# Fitting an antibody to a charged helical surface

How can a binder grip a helical surface where acidic side chains and arginines surround small nonpolar patches? It has to cover those patches without stripping water from charges that it leaves unpaired. This is the problem posed by a DUF4398 domain-containing protein from Arthrobacter.

Target sequence, possibly one domain of the protein: MSRLRMVSVAAVLLAGTALTGCESAGLEPGTAEELQGEVSAVTEAASAGRYQEALQDLDDLTVRLETATRQGEVSANRGQRIGEAIDAVRLSLETEISLQK

Starting antibody Fv: VH: QVQLVQSGAEVKKPGASVKVSCKAFGYNLKVFSIHWVRQAPGQGLEWVGWIFPHDGDTNYAQKFQGRVTMTRDTSISTAYMELSRLRSDDTAVYYCARAMPIGGQPGILEYWGQGTMVTVSS VL: DIQMTQSPSSVSASVGDRVTIACRASQSIDDNLNWYQQRPGKAPQLLIYAASSLQSGVPSRFSGSGSGTDFTLTINSLQPEDFATYYCQQNYDEPITFGGGTKLEIK

All structures and binding outcomes here are computed rather than measured. HC and LC mark the antibody's heavy and light chains, each numbered sequentially; residues with neither label belong to the target. Each candidate is made from, and compared with, the best design so far, called the template.

At the start, HC Val31 and HC Phe32 of CDR-H1 touch the Thr62 region and Arg90, respectively. CDR-H2 covers Val63, Glu66 and Arg70, with HC Asp55 and HC Asp57 forming salt bridges to the arginine. CDR-H3 reaches Thr62 and Glu66.

## CDR-H3 and the neighbouring loops

Candidate 1. What follows from changing HC proline 101 to glycine in CDR-H3?

Result: Computed binding goes down. Proline rests against Thr62, whereas the glycine candidate cannot be placed reliably. Added loop flexibility may be costly in this setting.

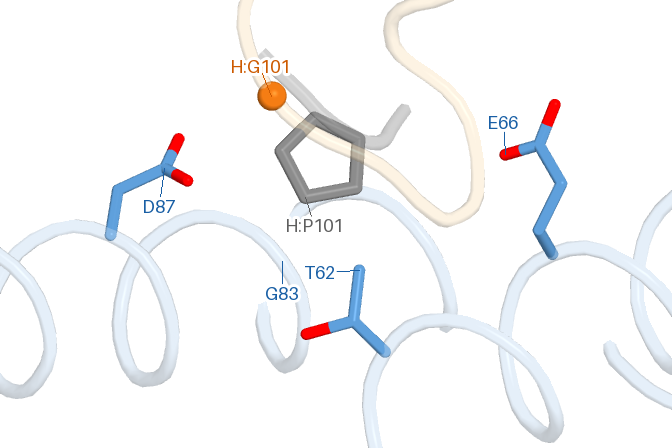
HC proline 101 to glycine near Thr62 and Glu66, with the old side chain gray, the new one orange and target residues blue. In every panel, a dashed line is a polar contact in that particular model; the text follows the consensus of the predictions, so the two can differ.

Candidate 2. What if HC proline 101 to glycine comes with HC methionine 100 to lysine and HC isoleucine 102 to valine?

Result: This is a better predicted binder and becomes the template. HC Val102 lies against Thr62, Leu65 and Glu66, where isoleucine made a backbone hydrogen bond to Glu66. HC Gly101 leaves Thr62 and only grazes Asp87, as both side chains at HC position 100 do. Arg70 loses its bridge to HC Asp55 but gains a hydrogen bond to HC Ser33 and contact with HC Trp50. No single change can take the credit.

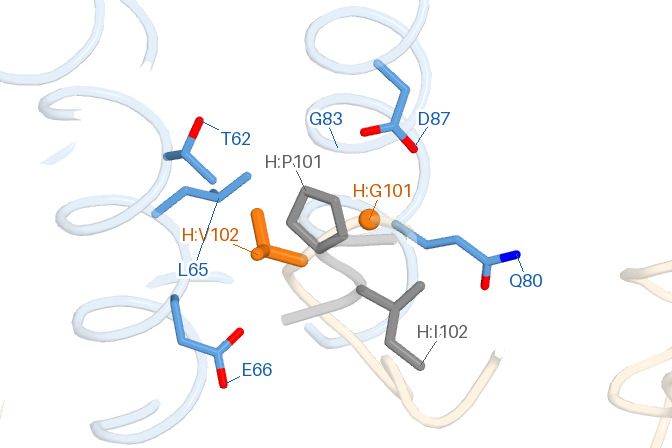
HC isoleucine 102 to valine and HC proline 101 to glycine, with Thr62, Leu65, Glu66 and Asp87.

Candidate 3. How does HC histidine 54 to aspartate fare in CDR-H2?

Result: Computed binding is about level, so the template stays. Either side chain touches Val63. Arg70 regains HC Asp55 while losing HC Ser33 and HC Trp50, perhaps an even trade.

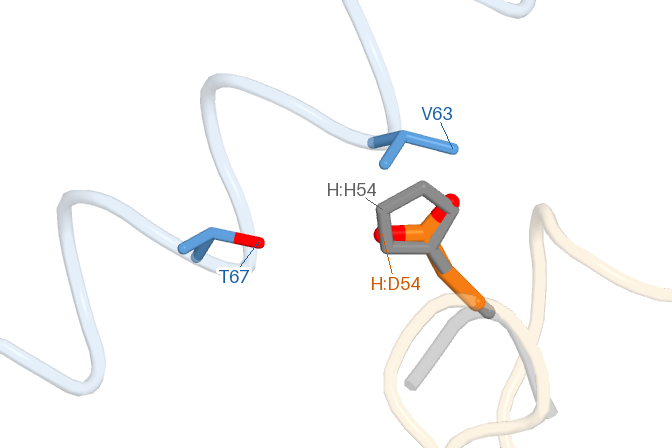
HC histidine 54 to aspartate, beside Val63 and Thr67.

Candidate 4. What does HC isoleucine 108 to threonine do in CDR-H3?

Result: The candidate is superior by the score and is kept. Neither residue has a lasting contact with the target, so the effect is probably indirect. The antibody shifts: HC Asp55 bridges to Arg70, HC Ser33 releases it, and HC Val102 gains contact with Gly79 and a backbone hydrogen bond to Glu66.

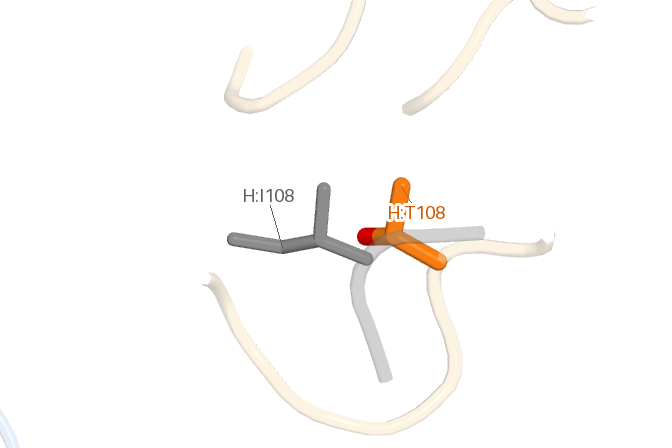
HC isoleucine 108 to threonine, with no target residue near enough to draw.

Candidate 5. In CDR-H1, what comes of HC phenylalanine 32 to tyrosine?

Result: Computed binding goes up, and tyrosine joins the template. Phenylalanine simply leans on Arg90, while tyrosine hydrogen-bonds to it. The added hydroxyl plausibly suits the charged end of the arginine.

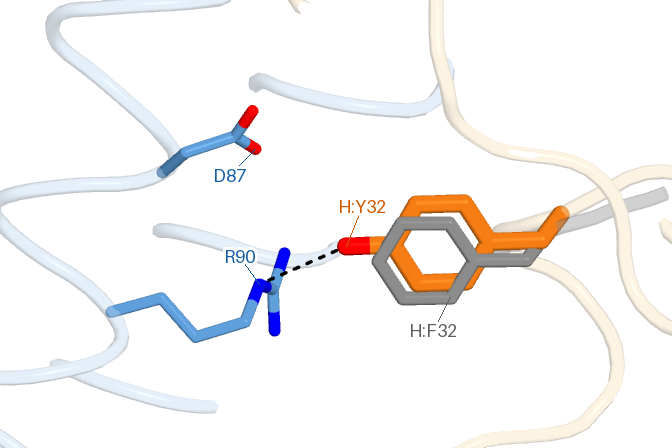
HC phenylalanine 32 to tyrosine, with Asp87 and Arg90.

## Around Glu66, Arg70 and Gly83

Candidate 6. What is the effect of HC glycine 101 to histidine?

Result: The candidate is predicted to bind more weakly. Glycine skims Glu66, and histidine only skims Gly83 and Asp87. The antibody moves, HC Val102 loses its backbone bond, and HC Lys30 loses the Asp60 salt bridge and Val63 contact it has in the template. Accommodating the ring may disturb the wider fit.

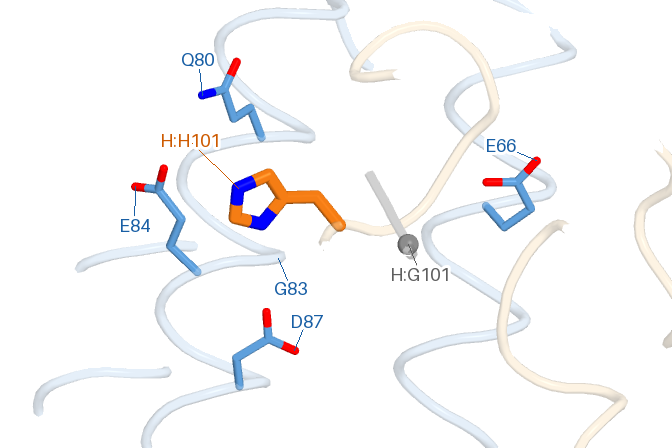
HC glycine 101 to histidine, near Glu66, Gly83 and Asp87.

Candidate 7. How does HC valine 102 to alanine compare?

Result: It is inferior by the score. Valine sits against Glu66, Thr69 and Gly79; alanine hardly reaches the surface and lacks the backbone bond. In the shifted pose, HC Lys30 again lets go. New hydrogen bonds, from HC Ser33 and the HC Gly103 backbone to Glu66 and from HC Gln105 to Gln80, apparently cannot compensate.

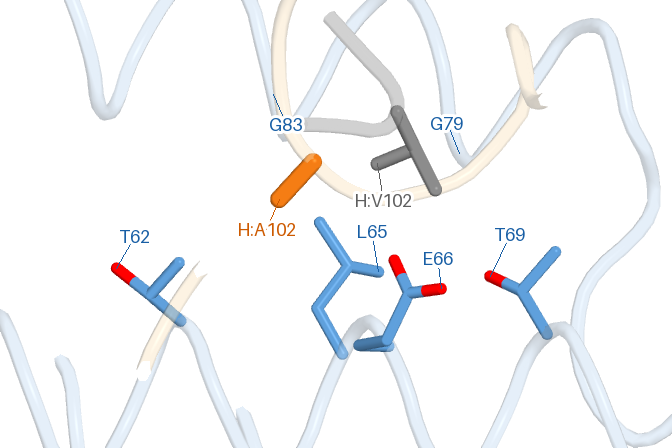
HC valine 102 to alanine, among Leu65, Glu66, Thr69 and Gly79.

Candidate 8. What happens with HC aspartate 57 to serine in CDR-H2?

Result: Computed binding goes down. A salt bridge to Arg70 dwindles to a glancing contact, suggesting that aspartate's charge and reach matter here.

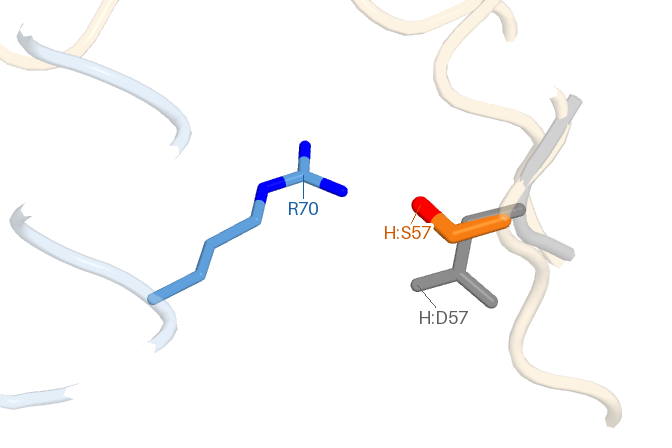
HC aspartate 57 to serine, with Arg70.

Candidate 9. How does CDR-H3 respond to HC glycine 103 to glutamine?

Result: This is a far poorer predicted binder. Glycine lightly brushes Gln80, Gly83, Glu84 and Asp87. Glutamine settles against Gln80, but HC Val102, though gaining Thr62, loses Thr69, Gly79 and its backbone bond. The added bulk seems to dislodge its neighbour.

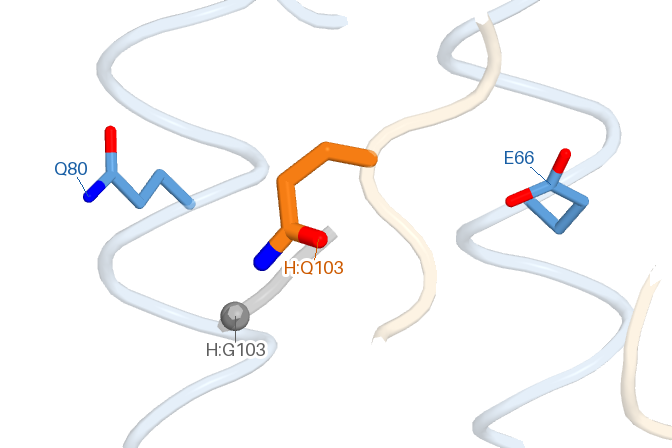
HC glycine 103 to glutamine near Glu66 and Gln80, with the old binder laid onto the new pose.

Candidate 10. And HC glycine 103 to tyrosine?

Result: Computed binding goes down sharply. No dependable pose emerges, so contacts cannot explain the loss, although lack of room would fit both replacements of this glycine.

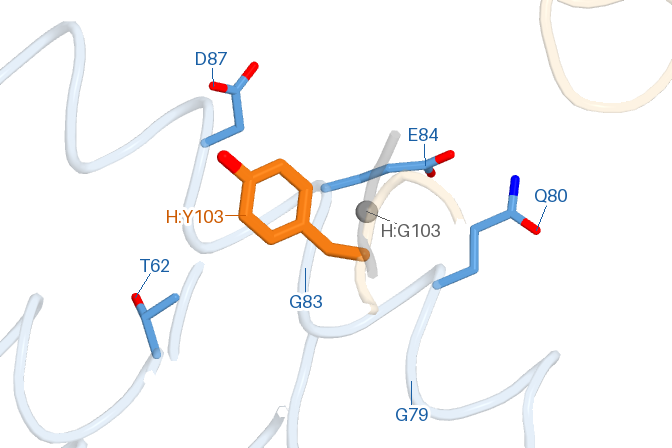
HC glycine 103 to tyrosine, near Gln80, Gly83, Glu84 and Asp87.

## The Val63 patch and the CDR3 loops

Candidate 11. What does HC histidine 54 to aspartate do on the present template?

Result: The candidate is predicted to bind more tightly and becomes the template. Both residues touch Val63, so the contacts offer no explanation. The same change makes little difference before HC Thr108 and HC Tyr32 arrive, which suggests that its value depends on context.

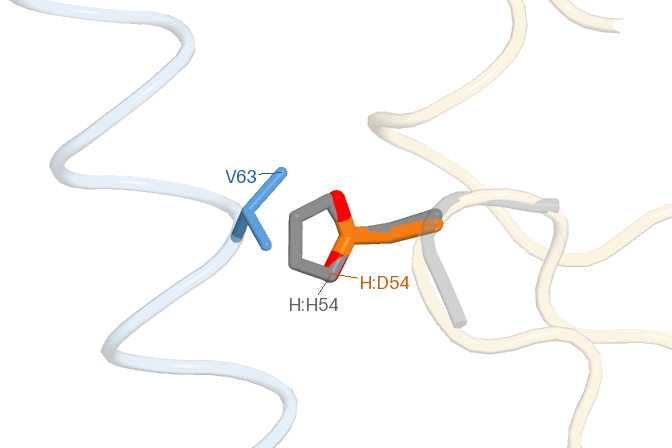
HC histidine 54 to aspartate, beside Val63.

Candidate 12. What about LC aspartate 93 to serine in CDR-L3?

Result: Predicted binding is essentially unchanged, and aspartate stays. Neither residue holds a contact with the target.

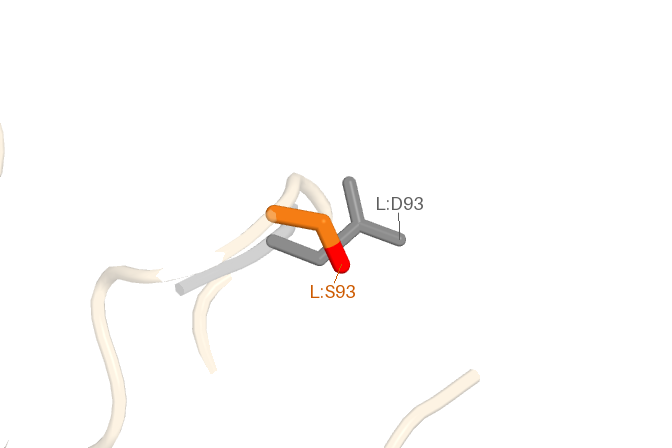
LC aspartate 93 to serine, with no target residue near enough to draw.

Candidate 13. How does HC valine 102 to isoleucine fare?

Result: It is a poorer predicted binder. Isoleucine keeps Leu65, Thr69 and Gly79 but loses Glu66, backbone bond included, while HC Asn28 gains a hydrogen bond to Asp59. Isoleucine does make that backbone bond in the starting design, so its extra carbon may be awkward specifically in the present loop.

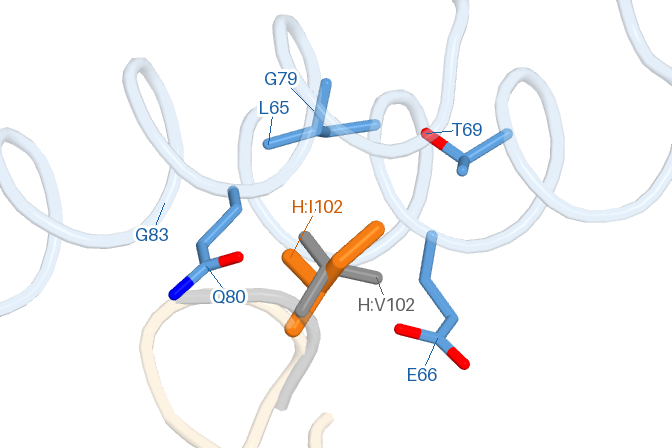
HC valine 102 to isoleucine, among Leu65, Glu66, Thr69 and Gly79.

## CDR-H2 and CDR-H3

Candidate 14. What comes of combining HC aspartate 57 to glycine, HC glycine 101 to tyrosine and HC glycine 104 to serine?

Result: The candidate is far inferior by the score, and its placement is uncertain. It removes a charged partner of Arg70 and enlarges glycines that skim Glu66 and Asp87. Lost charge and crowding are both plausible causes, but cannot be separated.

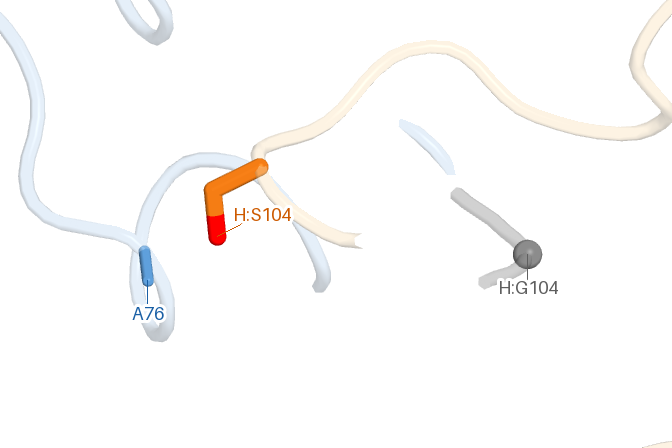
HC glycine 104 to serine near Ala76, with the candidate laid onto the template's pose.

Candidate 15. What follows from HC phenylalanine 52 to leucine?

Result: Computed binding goes down steeply. The ring spans Val63, Glu66 and Arg70, whereas leucine scarcely reaches Arg70. HC Asn28 gains a hydrogen bond to Asp59, but the broad aromatic face appears to be worth much more.

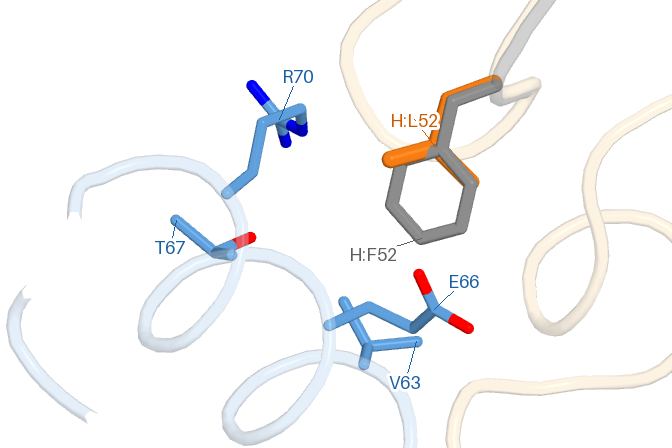
HC phenylalanine 52 to leucine, with Val63, Glu66, Thr67 and Arg70.

Candidate 16. How do HC tryptophan 50 to tyrosine, HC aspartate 54 to serine and HC aspartate 55 to glycine act together?

Result: The candidate is predicted to bind far more weakly, with no trustworthy pose. In the template, HC Trp50 and HC Asp55 engage Arg70, and HC Asp54 touches Val63. Disturbing this cluster is a likely cause, though each change's share is unknown.

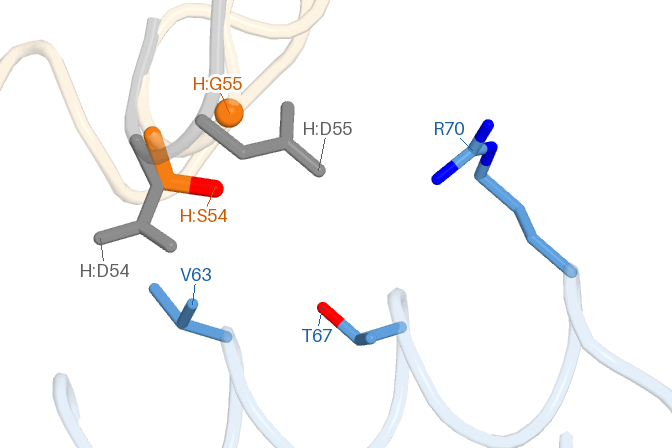
HC aspartate 54 to serine and HC aspartate 55 to glycine, with Val63, Thr67 and Arg70.

## The whole interface

Candidate 11 is the best overall, a far better predicted binder than the start, with an interface modelled at moderate confidence. It carries forward HC Tyr32, HC Asp54, HC Lys100, HC Gly101, HC Val102 and HC Thr108.

Final sequence: VH: QVQLVQSGAEVKKPGASVKVSCKAFGYNLKVYSIHWVRQAPGQGLEWVGWIFPDDGDTNYAQKFQGRVTMTRDTSISTAYMELSRLRSDDTAVYYCARAKGVGGQPGTLEYWGQGTMVTVSS VL: DIQMTQSPSSVSASVGDRVTIACRASQSIDDNLNWYQQRPGKAPQLLIYAASSLQSGVPSRFSGSGSGTDFTLTINSLQPEDFATYYCQQNYDEPITFGGGTKLEIK

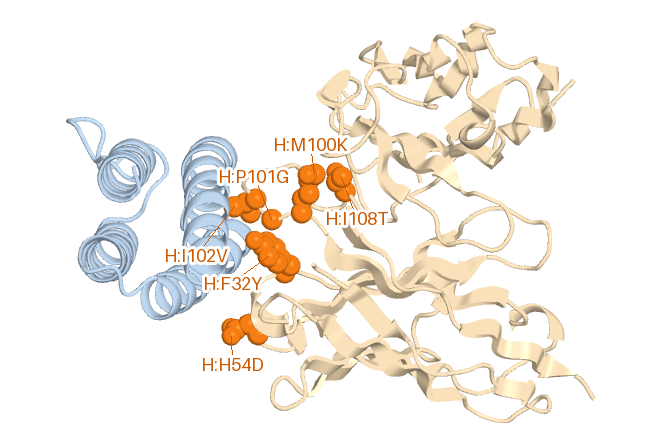
The final complex, with the target pale blue, the binder pale orange and side chains that differ from the start as orange spheres.

The predictions favor surrounding Arg70 with acids, HC Asp55 and HC Asp57, and aromatic rings, HC Trp50 and HC Phe52. In CDR-H3 they favor HC Val102, sized to lie against Leu65, Thr69 and Gly79 while its backbone bonds to Glu66. In CDR-H1, HC Tyr32 offers Arg90 a hydrogen bond, HC Lys30 pairs with Asp60, and HC Val31 covers Asp59 and Thr62. HC Thr108 and, in this context, HC Asp54 are preferred for less evident reasons.

The predictions weigh against removing the charge at HC position 57, trading the ring at HC position 52 for leucine, shrinking or enlarging HC Val102, and putting bulky side chains in place of HC Gly101 or, especially, HC Gly103.